Interviewer: The target is a ZP domain-containing protein from Robinsoniella.

Target sequence: MILPEGIEKGTAYNVVSVNLNTAECRHFNTELSFSCNILSMNARTRLKFQIFKQEKNQMMPLPLSSGCSYFRNDMVTESNVVTFSAIDCDSYSTPWINYSVFIEIMGQQTVGSVMITNPVLIAIVADSKKRNFVEGDINGQAD

Starting minibinder: SERFRVWNAAKRPSRYRTREELKEIAEQGKRRWIGYNFPDPDKPSDDQLVEMVEWFFKYFPRRFQ

The predicted pose of the binder on its target:
């Protein structure tokens, strides 16, 4: 994905999405991991990466975390990795969930050549098992 | 003539807006949120329209100073 120059502050681009079929899940957590490369060629950019969650009952997606900022205030030529994770806790009985990573243009426009490559969003559903917690186990009687 | 009270994320007093103003704000916001298919009913209720506008004000205020 090549970021356009001259785009207005506050414009957001979908980088990657994943749709989960959760119809057979009742109470679960979802672990999310995002990574990508940013290639800057004589470029200045200020970006905010964020994961948004939307499920069937939502009209609008909601941010899952505060996000990850990538601010380069001076012209640079470099290659970097952006990575961050999040946990979406206490999901209940929903047929599907969409997770989408967006980039928001922050402050001054991107200048120079900036490319987002190899975006990966991994989502792992983990059932929220209640532990089988037997009162006697706390006291350590078993050998 | 019908006006709707809309909360603003900048913590200024609520502002009343017409239905037409709300539609314009929502369309402006969606044009700047690229590559996402909003679940957009053809004829949103007034409450849905207000919710959409407040969502843009809350999470993408930089477009709507």
């Amino acid at each position: 994905m090549i970021l356009p120059e001259g785009i207005e502050k506050g414009t957001a681009y979908n980088v990657v999405s994943v749709n989960l079929n959760t119809a057979e899940c009742r109470h679960f957590n979802t672990e999310l991991s995002f990574s990508c490369n940013i290639l800057s060629m004589n470029a200045r950019t200020r970006l905010k990466f964020q994961i948004f969650k939307q499920e069937k009952n939502q009209m609008m997606p909601l941010p899952l975390s505060s996000g990850c900022s990538y601010f380069r205030n001076d012209m640079v030529t470099e290659s970097n990795v952006v990575t961050f994770s999040a946990i979406d806790c206490d999901s209940y009985s929903t047929p599907w969930i969409n997770y989408s990573v967006f980039i928001e243009i922050m402050g001054q426009q991107t200048v120079g050549s900036v490319m987002i490559t190899n975006p990966v969003l991994i989502a792992i559903v983990a059932d929220s098992k209640k532990r089988n917690f037997v009162e006697g186990d706390i006291n350590g009687q078993a050998d | 003539s019908e006006r709707f009270r809309v909360w603003n994320a900048a913590k200024r007093p609520s502002r009343y807006r017409t239905r037409e103003e709300l539609k314009e704000i929502a369309e402006q916001g969606k044009r700047r949120w690229i590559g996402y298919n909003f679940p957009d009913p053809d004829k949103p209720s007034d409450d849905q329209l207000v919710e959409m506008v407040e969502w843009f004000f809350k999470y993408f205020p930089r477009r709507f100073q």

All structures and binding outcomes here are computed predictions, not laboratory measurements.

What does the binder mutation Phe60→Val do?

Designer: Phe60, in a loop, rests against the target's Phe52 and Glu104. Computed binding hardly moves, so the parent sequence stays. Valine makes no lasting contact, suggesting that the ring is dispensable in this background.

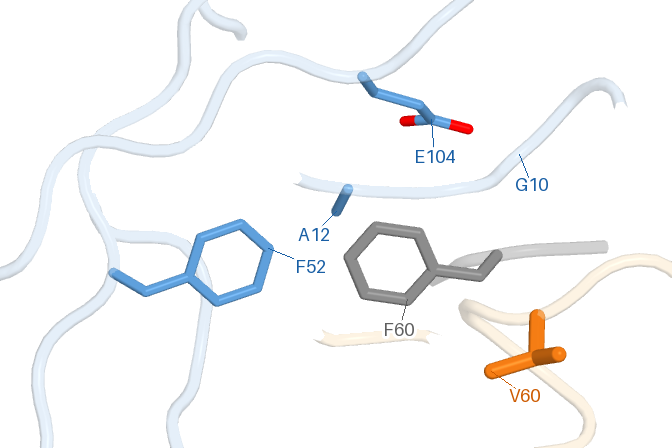
Phe60→Val, with the old side chain gray, the new one orange, and target Gly10, Ala12, Phe52 and Glu104 blue. In every panel, a dashed line is a polar contact in that particular model; the discussion ignores those that don't recur across predictions.

Interviewer: And Met52→Phe, in the binder's second helix?

Designer: Met52 lies against target Met60. Computed binding goes down. The candidate cannot be placed reliably on the target, so a poor fit for the rigid ring is only a guess.

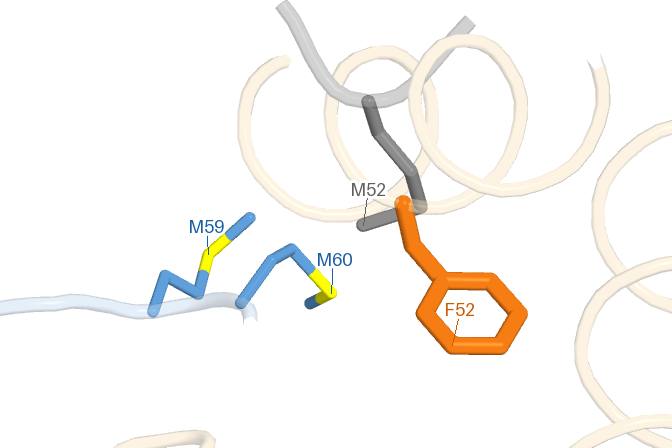
Met52→Phe beside target Met59 and Met60.

Interviewer: What about Tyr59→Met, further along that helix?

Designer: Tyr59 covers target Leu62 and Pro63. The predicted effect is negative. Again the binding arrangement is too uncertain to show why.

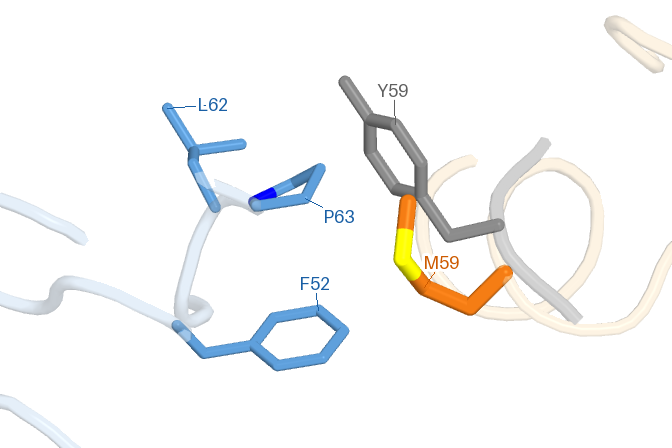
Tyr59→Met near target Phe52, Leu62 and Pro63.

Interviewer: How does Trp33→Ile fare?

Designer: This loop tryptophan touches target Ala12, Phe52, Pro61 and Phe102. Computed binding goes up sharply, and the candidate becomes the parent sequence. Isoleucine keeps only the Ala12 and Phe102 contacts, while binder Phe60 now reaches target Ala12 and binder Tyr36 meets target Asn14. The smaller side chain probably lets its neighbors settle closer.

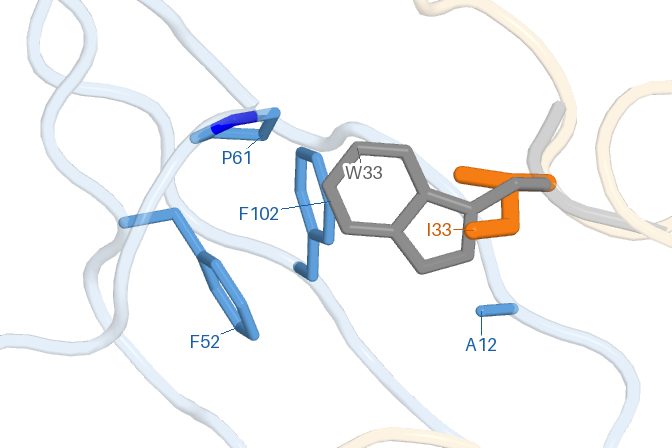
Trp33→Ile among target Ala12, Phe52, Pro61 and Phe102.

Interviewer: What happens with Tyr36→Phe, in the same loop?

Designer: Tyr36 sits against target Asn14, Pro61, Ser100 and Phe102. The predicted effect is neutral, and tyrosine stays. Phenylalanine still touches Pro61 and Phe102, so the ring seems to matter more than the hydroxyl.

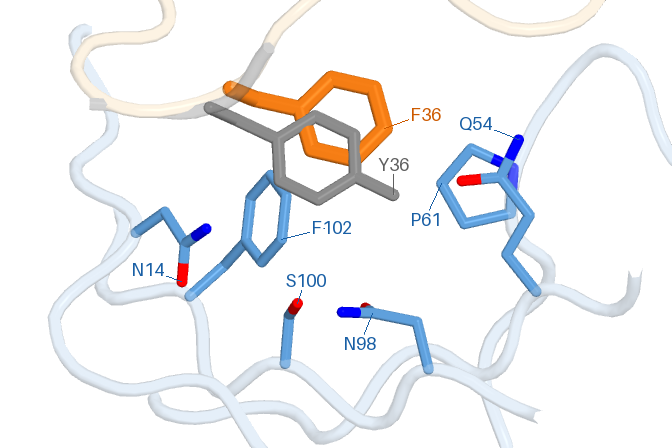
Tyr36→Phe with target Asn14, Gln54, Pro61, Asn98, Ser100 and Phe102.

Interviewer: And the pair Asp40→Phe + Met52→Arg?

Designer: Loop residue Asp40 only grazes target Met59, while Met52 contacts target Met59 and Met60. Together they send computed binding down. The phenylalanine gains Met59, but the arginine retains only Met60. A charge may suit this greasy patch poorly, though neither mutation is tested alone.

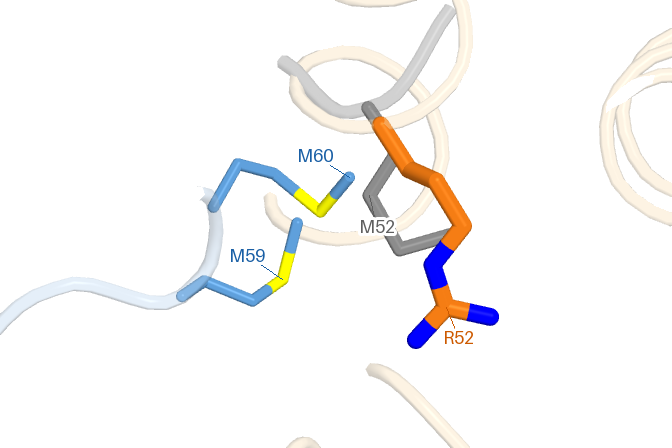
Met52→Arg beside target Met59 and Met60.

Interviewer: What about Arg32→Trp, in the first helix?

Designer: Arg32 forms a salt bridge with target Glu8 and a backbone hydrogen bond with target Ala12. Computed binding holds level, and arginine stays. Tryptophan loses the bridge but keeps the backbone bond, which may be the more important link.

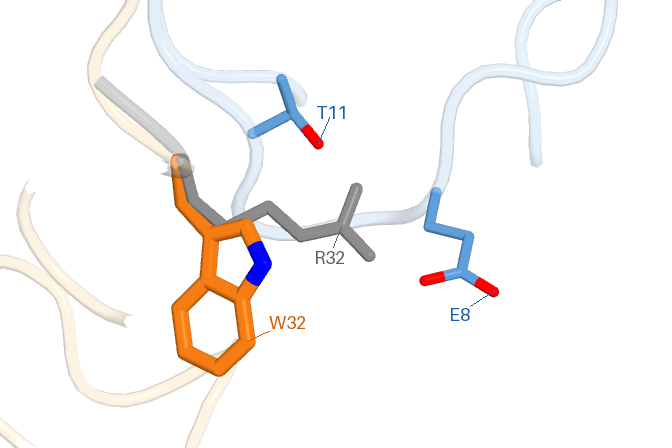
Arg32→Trp near target Glu8 and Thr11.

Interviewer: How does Phe60→Lys turn out?

Designer: In this parent sequence, Phe60 touches target Ala12, Phe52, Phe102 and Glu104. The predicted effect is strongly negative. Lysine pairs with Glu104, but the nonpolar contacts vanish, and binder Arg62 and Arg63 lose their salt bridges. Since valine is tolerated in the starting design, the charge may be to blame, although the backgrounds differ.

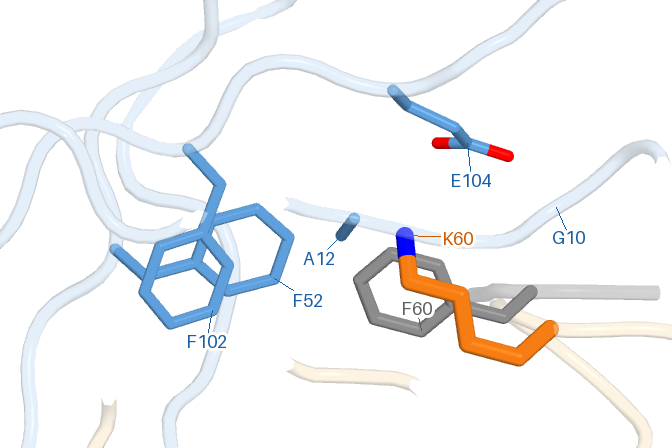
Phe60→Lys among target Gly10, Ala12, Phe52, Phe102 and Glu104.

Interviewer: And Pro44→Leu?

Designer: This loop proline has no consistent contact with the target. Computed binding goes up, and the mutation is kept. Leucine reaches target Met59, plausibly extending the hydrophobic cover over it, and binder Tyr36 regains a hydrogen bond to target Gln54.

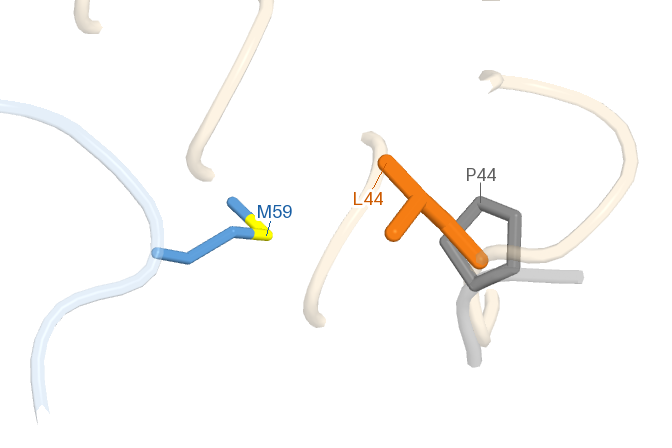
Pro44→Leu beside target Met59.

Interviewer: What does Trp55→Leu do?

Designer: From the second helix, Trp55 presses on target Phe52, Met60 and Pro61 and hydrogen-bonds to the Pro61 backbone. Computed binding goes down steeply. Leucine touches only target Met60 and Leu62. It lacks both the broad ring and its NH donor, which likely explains the loss.

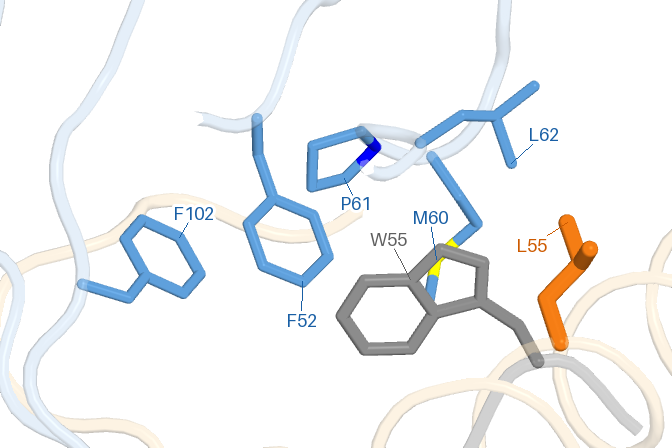
Trp55→Leu with target Phe52, Met60, Pro61, Leu62 and Phe102.

Interviewer: And next door, Phe56→Tyr?

Designer: Phe56 leans on target Met60. Predicted binding is essentially unchanged, so phenylalanine remains. Tyrosine makes the same contact, and its hydroxyl apparently adds nothing.

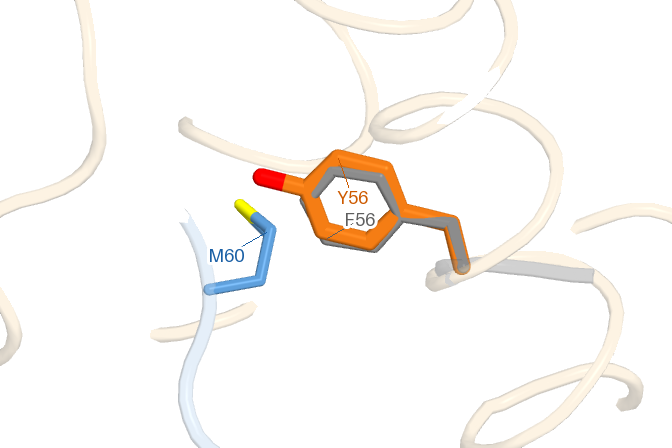
Phe56→Tyr beside target Met60.

Interviewer: How about Ile33→Leu + Tyr59→Asn?

Designer: Ile33 touches target Ala12 and Phe102, and Tyr59 spans target Phe52, Leu62 and Pro63. The pair has a negative predicted effect. Leucine lets go of Phe102, and asparagine of Leu62. Either loss of nonpolar packing could be responsible.

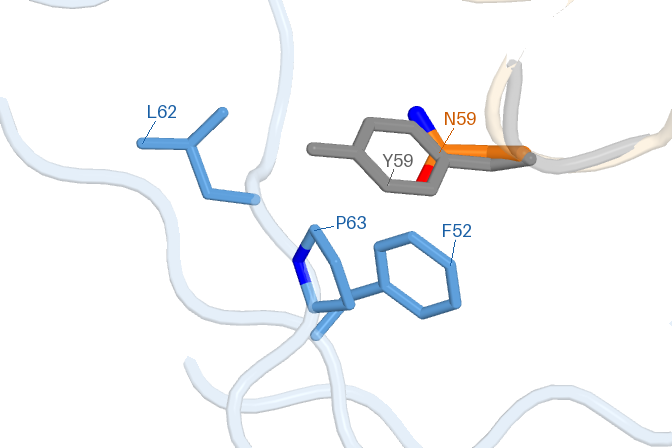
Tyr59→Asn near target Phe52, Leu62 and Pro63.

Interviewer: What comes of Pro13→Arg + Gln48→Lys?

Designer: Pro13, in a binder strand, has no regular target partner, while Gln48, in the second helix, touches target Met59. The predicted effect is positive, and both mutations enter the parent sequence. Arginine finds no partner either, and lysine still touches Met59, so the contacts neither explain the gain nor assign the credit.

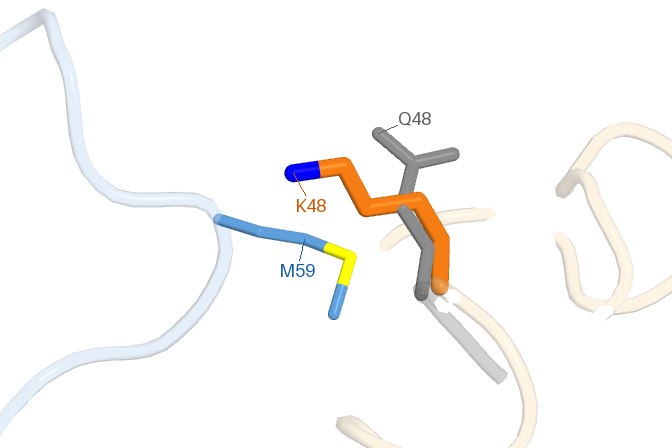
Gln48→Lys beside target Met59.

Interviewer: And Lys48→Asp at that same binder position?

Designer: The lysine lies along target Met59. Computed binding stays about the same, and lysine is retained. Aspartate keeps the contact, suggesting that the sign of the charge matters little here.

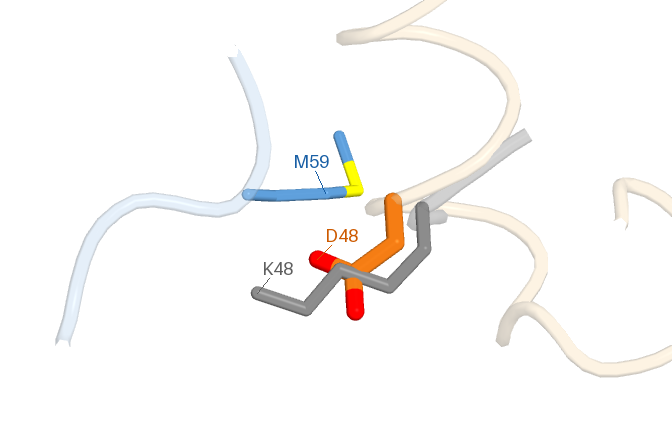
Binder Lys48→Asp beside target Met59.

Interviewer: What about Phe38→Tyr + Tyr59→Arg?

Designer: Loop residue Phe38 meets target Met60, and Tyr59 covers target Phe52, Leu62 and Pro63. Computed binding goes down a long way. The new tyrosine keeps Met60, but arginine trades Leu62 and Pro63 for a salt bridge with target Glu104, and binder Phe60 loses target Ala12 and Phe52. That disrupted packing is a plausible cause, though the two mutations cannot be separated.

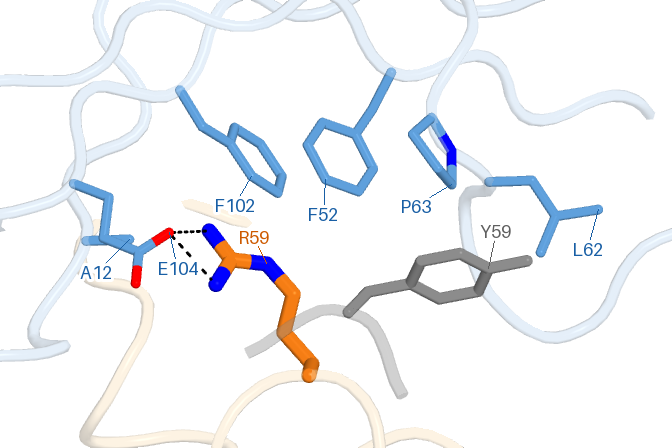
Tyr59→Arg with target Ala12, Phe52, Leu62, Pro63, Phe102 and Glu104.

Interviewer: How does Arg32→Lys + Ile34→Met fare?

Designer: Arg32 links to target Glu8 and Ala12. Loop residue Ile34 touches target Tyr13 and forms backbone hydrogen bonds with target Ala12 and Asn14. The predicted effect is negligible, and neither mutation is kept. All those contacts survive, probably because the replacements are chemically similar and backbone pairing tolerates different side chains.

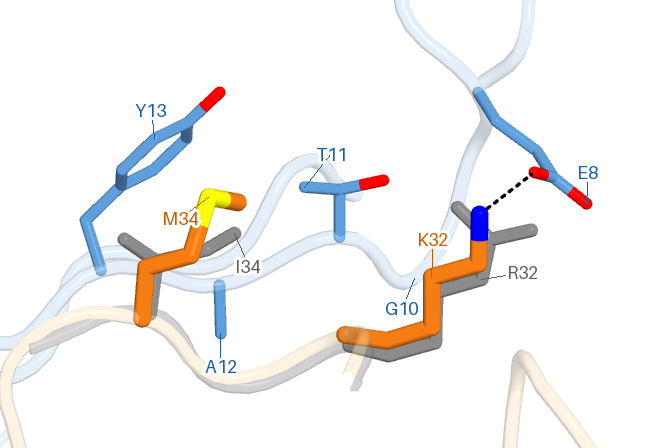
Arg32→Lys + Ile34→Met along target Glu8, Gly10, Thr11, Ala12 and Tyr13.

Interviewer: What does Tyr59→Met do in the current parent sequence?

Designer: Tyr59 still rests on target Phe52, Leu62 and Pro63. Here too, computed binding goes down. Methionine holds Phe52 and Pro63 but misses Leu62, suggesting that a flexible chain covers this patch less well than a flat ring.

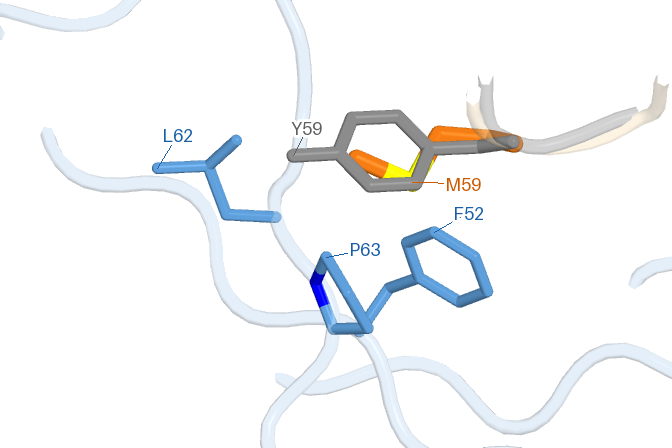
Tyr59→Met against target Phe52, Leu62 and Pro63.

Interviewer: And Arg63→Ile?

Designer: This loop arginine forms a salt bridge with target Glu8 and touches target Gly10. The predicted effect is positive, so isoleucine is carried forward. It keeps the Gly10 contact, while binder Arg32 gains hydrogen bonds to target Thr11 and the backbone of target Lys9. Perhaps one arginine is enough for Glu8, and removing the second lets Arg32 sit better.

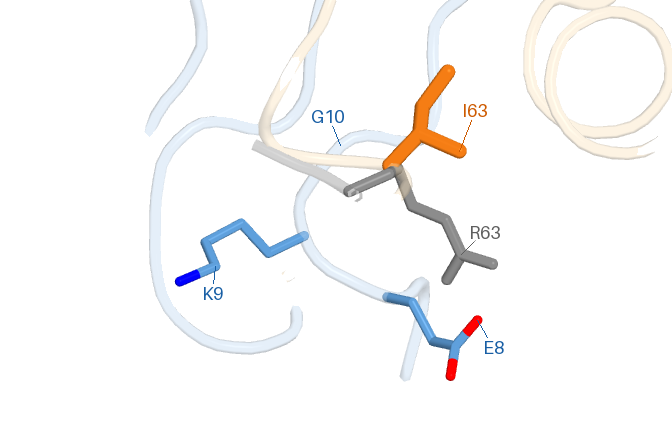
Arg63→Ile near target Glu8, Lys9 and Gly10.

Interviewer: Which candidate ranks highest overall?

Designer: The one carrying Pro13→Arg + Trp33→Ile + Pro44→Leu + Gln48→Lys + Arg63→Ile. Its computed binding is far above that of the starting design, and its interface is predicted with confidence.

Its sequence: SERFRVWNAAKRRSRYRTREELKEIAEQGKRRIIGYNFPDPDKLSDDKLVEMVEWFFKYFPRIFQ

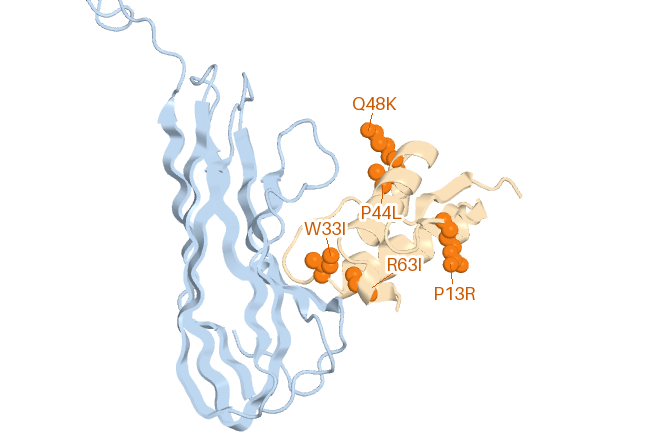
The final complex, with the target pale blue, the binder pale orange, and side chains that differ from the start as orange spheres.

Interviewer: So what does this target want from a binder?

Designer: The predictions favor backbone hydrogen bonds from binder positions 32, 34 and 35 to the target strand at Ala12 and Asn14. The side chains at 32 and 34 have some freedom, whereas 33 does much better with a compact, branched isoleucine than with tryptophan.

They also favor aromatic rings over the target's Phe52, Phe102 and Met60-to-Pro63 loop: tryptophan at binder position 55, tyrosine at 59, and tyrosine or phenylalanine at 36. Position 60 is best kept nonpolar. Around target Met59 and Met60, the preferred binder residues are leucine at 44 and methionine at 52, while 48 accepts either charge. At 63, isoleucine outranks arginine.

The predictions argue against shrinking binder residues 55 or 59, placing phenylalanine at 52, or giving up hydrophobic packing for charge. Both candidates that bridge to target Glu104 from position 59 or 60 show a large drop in computed binding.